# Side-chain choices in a minibinder for a Tpa1-like proline 4-hydroxylase

The starting design is a 67-residue minibinder that rests its second and third helices and its C-terminal loop against a largely helical patch of its target, a Tpa1-like proline 4-hydroxylase from Bacteroidota. Every structure and outcome here is computed, and none comes from measurement.

Target sequence: MQNRTEIIDGKEIHIIDGAFSEDEVEVFYDYVNSLSFRKKEKSLSYDEFPIFSTDFIPDTFETDTFIGKKLREVFNQTYSEGIDYQLNRCYINLCSYGDVEYPHFDCDPEQSDLTVLYYVNKTWNYKYGGETIFYENQQSRLAVLPTPGRVVIFPGNIEHMGTIPTRICKLSRFSLAMKFKKKK

Starting binder: SREFRRAAAELAEIVDEAAARSGAGPVTIEEFLRLAREFARERSGLSPDFLGRVARSVARSYFFPGL

Predicted complex (target, then binder):
């Protein structure tokens, strides 16, 4: 398991590869690819172009699935105060060429929320694009490819956007988001 | 379908028996896939698509309960 740390605006973004075997990536991909999705997810409340998504019950995902258990472990290994965080929301986004995404924050600037992204696809060509882009002062500073089974952990108060794959991509882009809030 | 439900029940029973024999708790992803491949090989007269759907159905109940 390899953990690479990038610093954007004084905040740490952790990029983790090798936490999951190819078999684990494939089994979860096959499950996700069988789900029904609804066009309901908005990154901004006034967004006229929602993307397809489906939600999991946070406690069930985190405690009863091999993927959710391991993602919680990776989170706790990466963030020493991880035990002080509660999983508040957990969902899969499905996007493809023609969809729209926007740069956004997951929480207010003063909040300490943490986001875990897991890239669900079992294959991905870099020419498809679909990078998660992180911003500082409205400048793109880091692009992270949605490499199969990769985990990205970052503060919710860093502006970011999951990008839409280009026209040559015939795949749906699946990403899992886990939103953690500090316990009171 | 009845054929699908029978095949799924048979594979689930094989997986449950393997877990019981090991005494180490539930089967791993790797062990499940090994059992599913063996199950499919013994039923080569059935379509790969059908056998794939059976395996995914059993995996869903075993690894993604309650979702």
């Amino acid at each position: 398991m390899q953990n690479r740390t990038e610093i954007i605006d004084g905040k740490e973004i952790h990029i983790i590869d090798g936490a999951f075997s190819e078999d684990e990536v494939e089994v979860f991909y096959d499950y996700v690819n069988s789900l029904s999705f609804r066009k309901k997810e908005k990154s901004l409340s006034y967004d006229e172009f929602p993307i397809f998504s489906t939600d999991f019950i946070p406690d069930t995902f985190e405690t009863d699935t091999f993927i959710g258990k391991k993602l919680r472990e990776v989170f706790n290994q990466t963030y020493s105060e991880g035990i002080d965080y509660q999983l508040n929301r957990c969902y899969i986004n499905l996007c493809s060429y023609g969809d729209v995404e926007y740069p956004h924050f997951d929480c207010d600037p003063e909040q300490s929320d943490l986001t875990v992204l897991y890239y669900v696809n079992k294959t991905w060509n870099y020419k498809y694009g679909g990078e998660t882009i992180f911003y500082e002062n409205q400048q793109s500073r880091l692009a992270v490819l949605p490499t199969p089974g990769r985990v990205v952990i970052f503060p919710g108060n860093i502006e970011h956007m999951g990008t839409i794959p280009t026209r040559i991509c015939k795949l749906s882009r699946f990403s899992l988001a886990m939103k953690f809030k500090k316990k009171k | 379908s009845r054929e699908f439900r029978r095949a799924a029940a048979e594979l689930a029973e094989i997986v449950d028996e393997a877990a019981a024999r090991s005494g180490a708790g539930p089967v791993t992803i790797e062990e499940f896939l090994r059992l599913a491949r063996e199950f499919a090989r013994e039923r080569s007269g059935l379509s790969p698509d059908f056998l794939g759907r059976v395996a995914r159905s059993v995996a869903r109940s075993y690894f993604f309960p309650g979702l």

On binder helix 2, Ile29 and Leu33 lie against target Asp23 and Val27, while Glu30 hydrogen-bonds to target Ser21. On helix 3, Arg56, Arg60 and Phe63 meet target Asp30, Tyr31 and Phe66, respectively. In the loop, Phe64 and Leu67 nestle among the target's aromatic rings.

Each candidate is made from, and compared with, the best design so far, called the reference. Residues belong to the binder unless marked as the target's.

## 1. Do Leu33Asp and Phe64Leu raise, lower or preserve binding?

Result: They lower predicted binding sharply. No reliable pose emerges. Aspartate would put a negative charge beside target Asp23, and leucine replaces a ring lying against target Phe28, Tyr31 and Phe66. Either could be responsible.

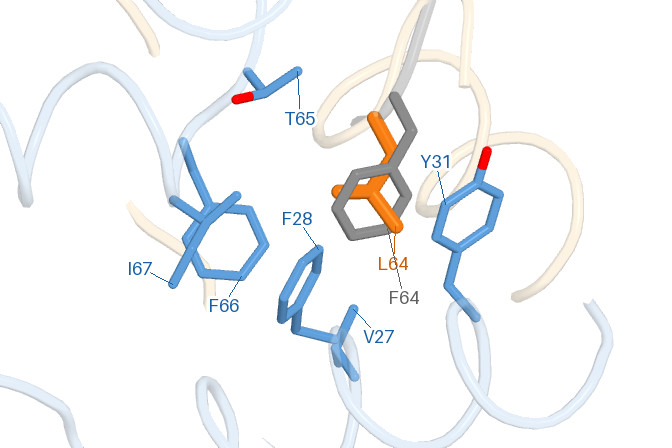
Phe64Leu, with the old side chain in gray, the new in orange, and target residues including Phe28, Tyr31 and Phe66 in blue. Throughout, dashed lines are the polar contacts of just the one model drawn; some don't hold up in repeat predictions, and the text doesn't count them.

## 2. Is Glu30Met with Leu33Phe better, worse or a tie?

Result: Far worse, as modelled. The binder cannot be placed with confidence. Methionine probably forfeits the hydrogen bond to target Ser21, and phenylalanine may crowd target Asp23 and Val27.

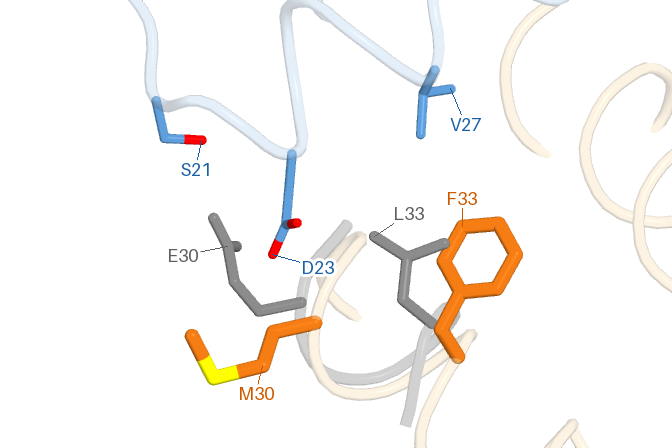
Leu33Phe and Glu30Met with target Ser21, Asp23 and Val27.

## 3. Does Leu67Glu hurt or help?

Result: It is predicted to hurt greatly. Leucine touches target Tyr31, Phe56, Thr60, Phe61 and Thr65, of which glutamate keeps only Tyr31. This aromatic pocket probably cannot repay the cost of stripping water from a carboxylate.

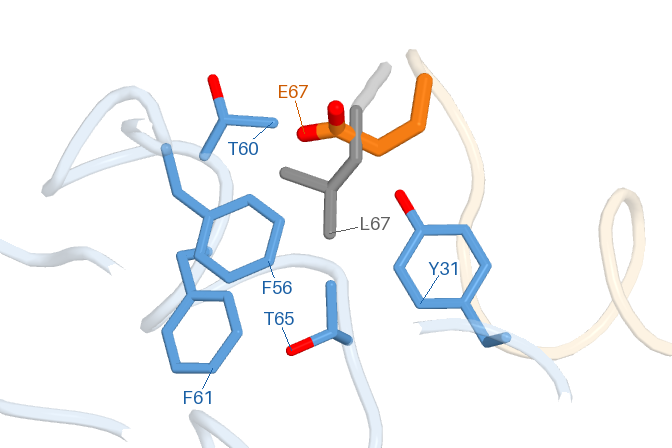
Leu67Glu with target Tyr31, Phe56 and Phe61.

## 4. Do Leu33Lys and Leu67His raise, lower or preserve binding?

Result: They lower computed binding steeply. Lys33 trades packing against target Asp23 and Val27 for a salt bridge to target Glu26. His67 hydrogen-bonds to target Tyr31 but loses target Thr60, Phe61 and Thr65. The new polar bonds apparently fail to make up for the lost packing.

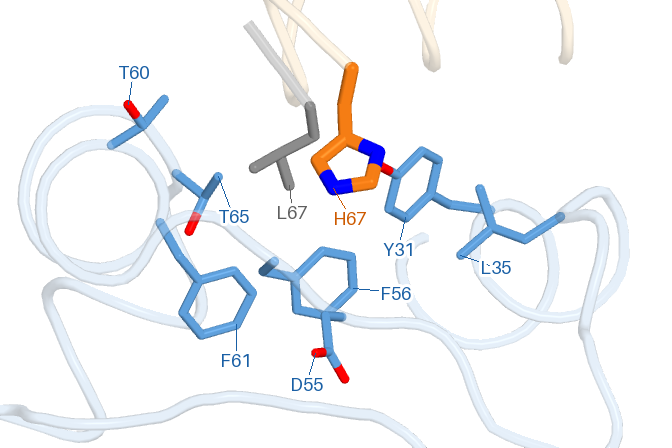
Leu67His with target Tyr31, Phe56 and Phe61.

## 5. Is Ala8Val with Phe64Met better, worse or a tie?

Result: Better in the prediction, and it becomes the reference. Methionine, flexible and nonpolar, loses target Val27 but keeps the aromatic neighbors, and Phe63 gains a backbone hydrogen bond to target Phe66. Position 8, in helix 1, has no lasting target contact before or after. Neither substitution can be credited alone.

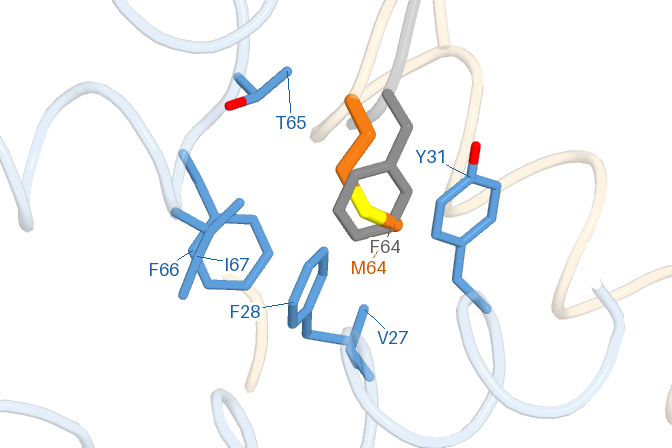
Phe64Met with target Val27, Phe28, Tyr31 and Phe66.

## 6. Do Leu33Gly and Arg56Glu hurt or help?

Result: They are expected to hurt badly. The complex has no dependable arrangement. Glycine removes the side chain covering target Val27 and may loosen helix 2, while glutamate would face a like charge at target Asp30.

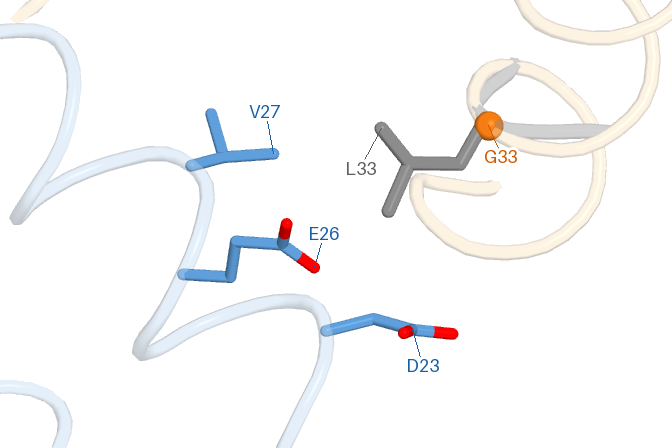
Leu33Gly, laid onto the reference's pose, with target Asp23, Glu26 and Val27.

## 7. Do Gly23Arg and Met64Phe raise, lower or preserve binding?

Result: They roughly preserve predicted binding, so the reference stays. Phenylalanine regains target Val27, while the backbone bond from Phe63 to target Phe66 disappears, perhaps an even trade. Loop position 23 makes no persistent target contact with either side chain.

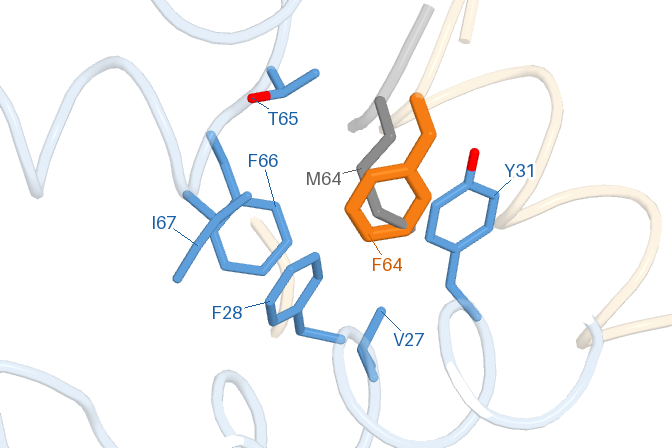
Met64Phe with target Val27, Phe28, Tyr31 and Phe66.

## 8. Is Ile29Val with Met64Phe better, worse or a tie?

Result: Better, as computed, and both substitutions enter the reference. Phe64 again reaches target Val27, and the smaller Val29 keeps isoleucine's contacts with target Asp23, Glu24, Val27 and Phe66. Candidate 7 hints that valine matters, but does not isolate it, and the contacts do not explain the gain.

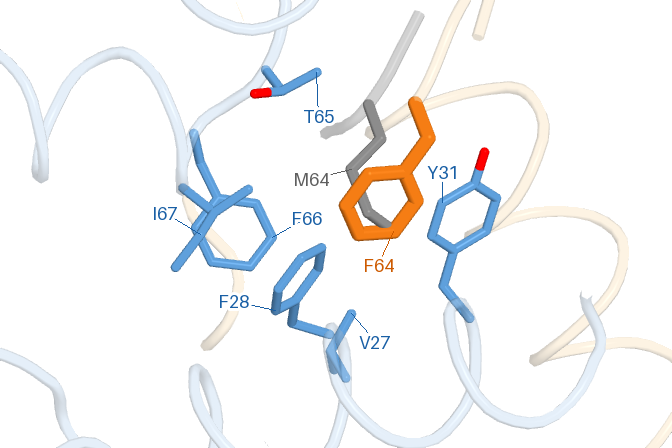
Met64Phe among target Val27, Phe28, Tyr31 and Phe66.

## 9. Do Phe64Val and Leu67Met hurt or help?

Result: They hurt modelled binding severely. No trustworthy pose is found. Both substitutions alter side chains resting on target Tyr31 and Thr65. Valine is probably too short to replace a ring, and methionine's share is unknown.

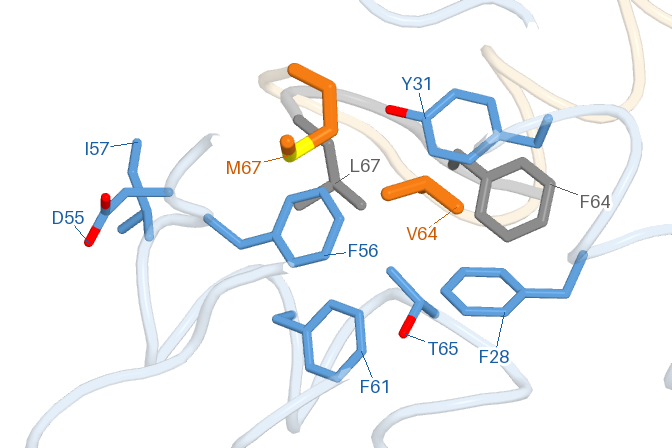
Phe64Val and Leu67Met with target Phe28, Tyr31, Phe56 and Phe61.

## 10. Do Glu30Leu and Phe63Leu raise, lower or preserve binding?

Result: They lower it greatly in the prediction. Leu30 removes a negative charge near target Asp23 and Glu24, but also the hydrogen bond to target Ser21. Leu63 only grazes target Phe66, where phenylalanine sits firmly. These losses seem to outweigh any relief from repulsion.

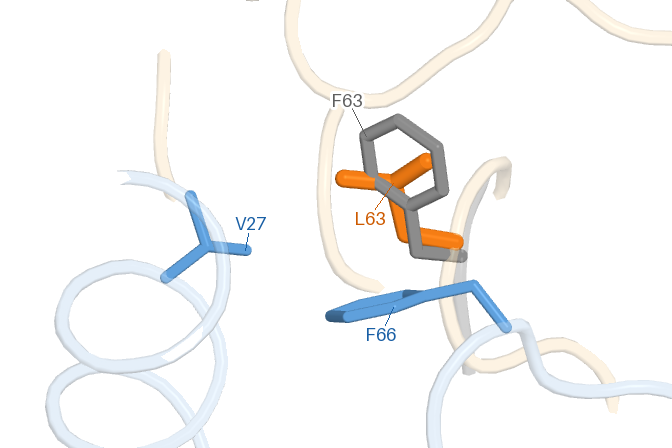
Phe63Leu with target Val27 and Phe66.

## 11. Is Leu67Ala better, worse or a tie?

Result: Worse, by prediction. Alanine loses target Phe61 and merely brushes the rest of leucine's pocket. A methyl group is nonpolar but apparently too small to fill the space.

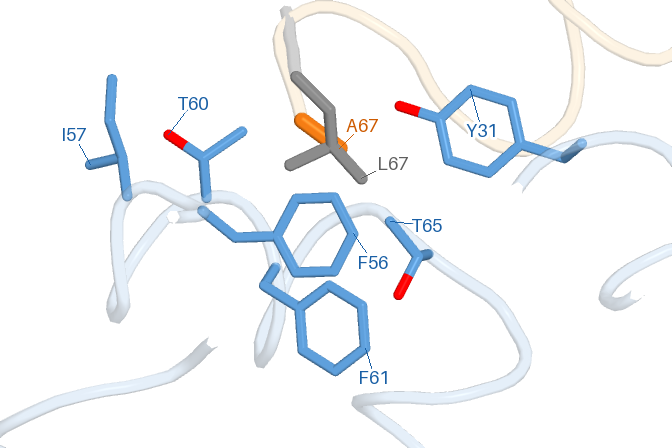
Leu67Ala with target Tyr31, Phe56 and Phe61.

## 12. Does Phe64Leu hurt or help?

Result: It hurts computed binding heavily. Leucine keeps the aromatic neighbors but misses target Val27. Val29 also loses target Phe66 and Leu67 loses target Thr60, although the Phe63 backbone bond returns. Methionine misses target Val27 too, yet is tolerated in candidate 5, so leucine's branched shape may be the difficulty.

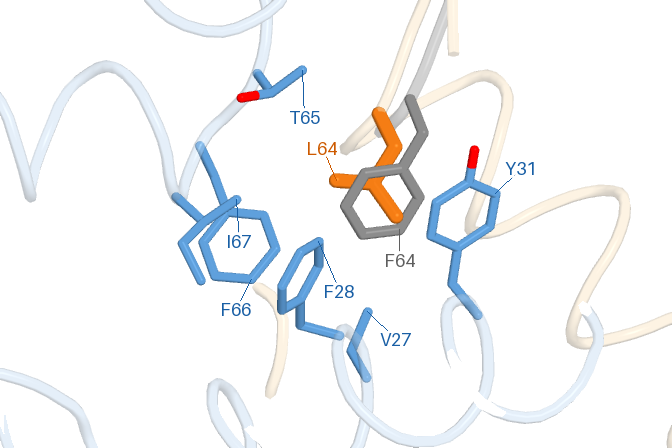
Phe64Leu with target Val27, Phe28, Tyr31 and Phe66.

## 13. Do Phe63Tyr and Phe64Met raise, lower or preserve binding?

Result: They lower expected binding drastically. The binder's placement becomes uncertain. Tyrosine's hydroxyl may sit poorly beside target Phe66, or methionine may suit this reference less than the earlier one with Ile29.

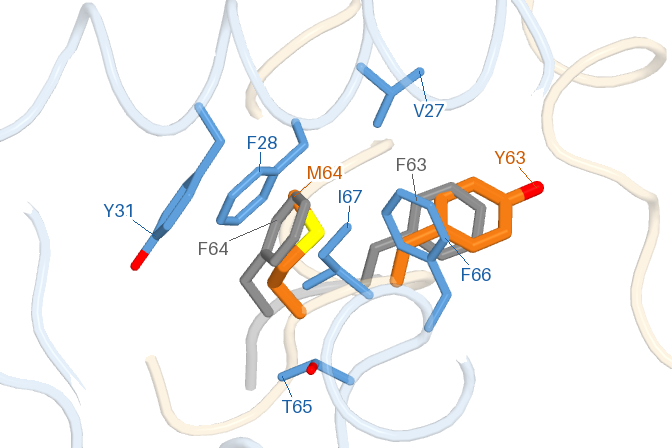
Phe64Met and Phe63Tyr with target Val27, Phe28, Tyr31 and Phe66.

## 14. Is Pro65Arg better, worse or a tie?

Result: A predicted tie, leaving the reference unchanged. Proline only skims target Thr60 and Asp64, and arginine only the former. Such light contact probably explains the tolerance.

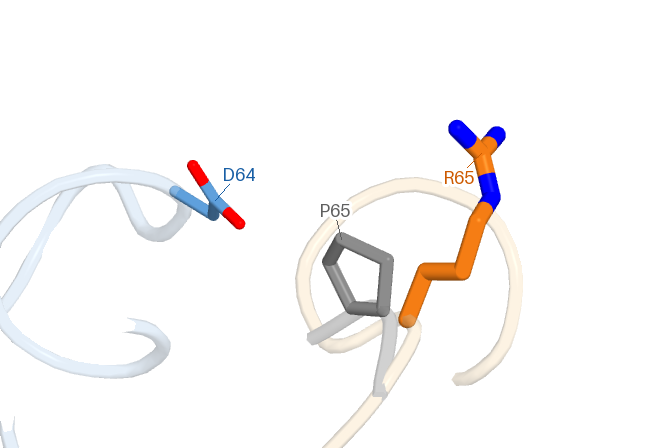
Pro65Arg with target Asp64.

## 15. Does Arg60Asn hurt or help?

Result: It helps predicted binding and joins the reference. Asparagine stays against target Tyr31 but gives up arginine's hydrogen bond to target Ser34, and Leu33 loses target Val27. These losses do not account for the gain. Possibly the shorter side chain sacrifices less freedom on binding.

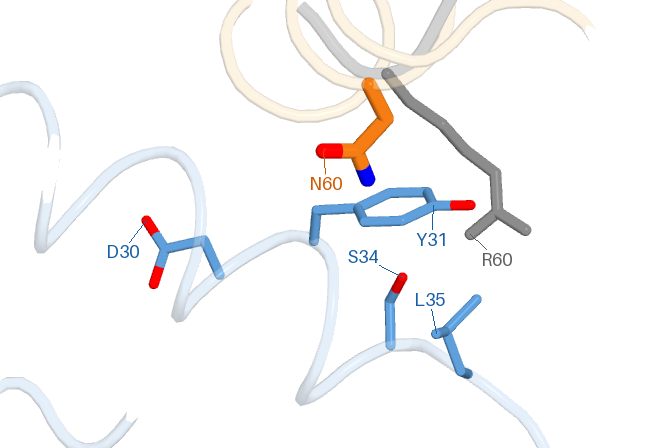
Arg60Asn with target Asp30, Tyr31 and Ser34.

## 16. Do Gly52Ser and Asn60Arg raise, lower or preserve binding?

Result: They lower modelled binding. Arg60 recovers its bond to target Ser34, while position 52 in helix 3 has no stable target contact either way. The decline mirrors candidate 15, though serine may contribute.

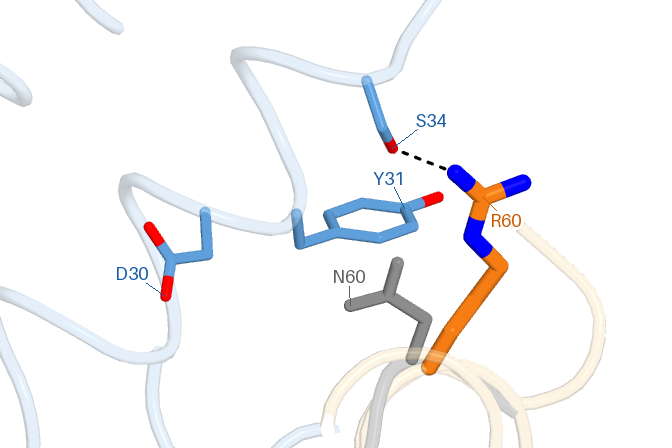
Asn60Arg with target Asp30, Tyr31 and Ser34.

## 17. Is Asn60Val with Phe63Trp better, worse or a tie?

Result: Far worse, as computed. Val60 still meets target Tyr31, and Trp63 touches target Val27 as well as target Phe66, but Arg56 leaves target Asp30. The bulky indole may displace helix 3, or valine may suit the helix poorly.

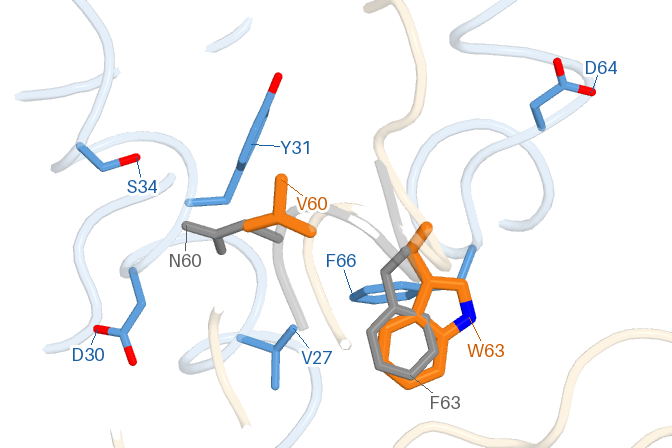
Phe63Trp and Asn60Val with target Val27, Asp30, Tyr31 and Phe66.

## Which design ranks highest?

Candidate 15 does, and it is predicted to bind far better than the start. It carries Ala8Val, Ile29Val and Arg60Asn, with position 64 back at phenylalanine.

Final binder: SREFRRAVAELAEIVDEAAARSGAGPVTVEEFLRLAREFARERSGLSPDFLGRVARSVANSYFFPGL

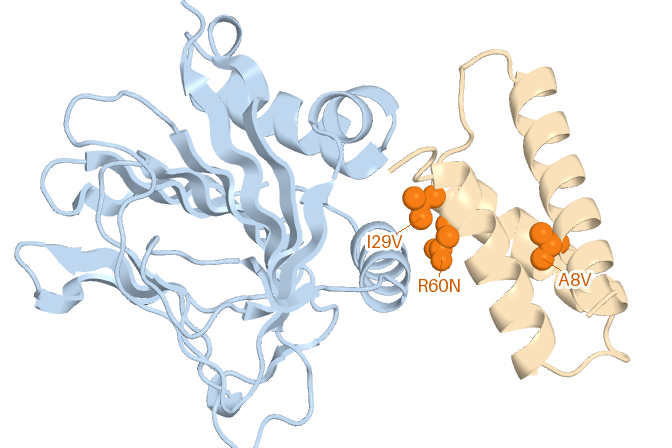
The final complex, with the target in pale blue, the binder in pale orange, and side chains that differ from the start as orange spheres.

## What does this target want from a binder?

The predictions favor well-fitted nonpolar side chains against target Phe28, Tyr31, Phe56, Phe61 and Phe66. The clearest preferences are phenylalanine at binder position 64, where methionine is tolerated in one setting, and leucine at 67. They disfavor leucine at 64 and an acidic or very small residue at 67.

At position 60, compact asparagine outranks arginine despite losing a hydrogen bond. Valine suits position 29, and position 65 accepts either proline or arginine.

The predictions also favor keeping Glu30 beside target Ser21, nonpolar Leu33 against target Asp23, basic Arg56 by target Asp30, and the Phe63 ring on target Phe66. Every candidate that replaces one of these fares far worse, but always with a second substitution, so their individual importance is less certain.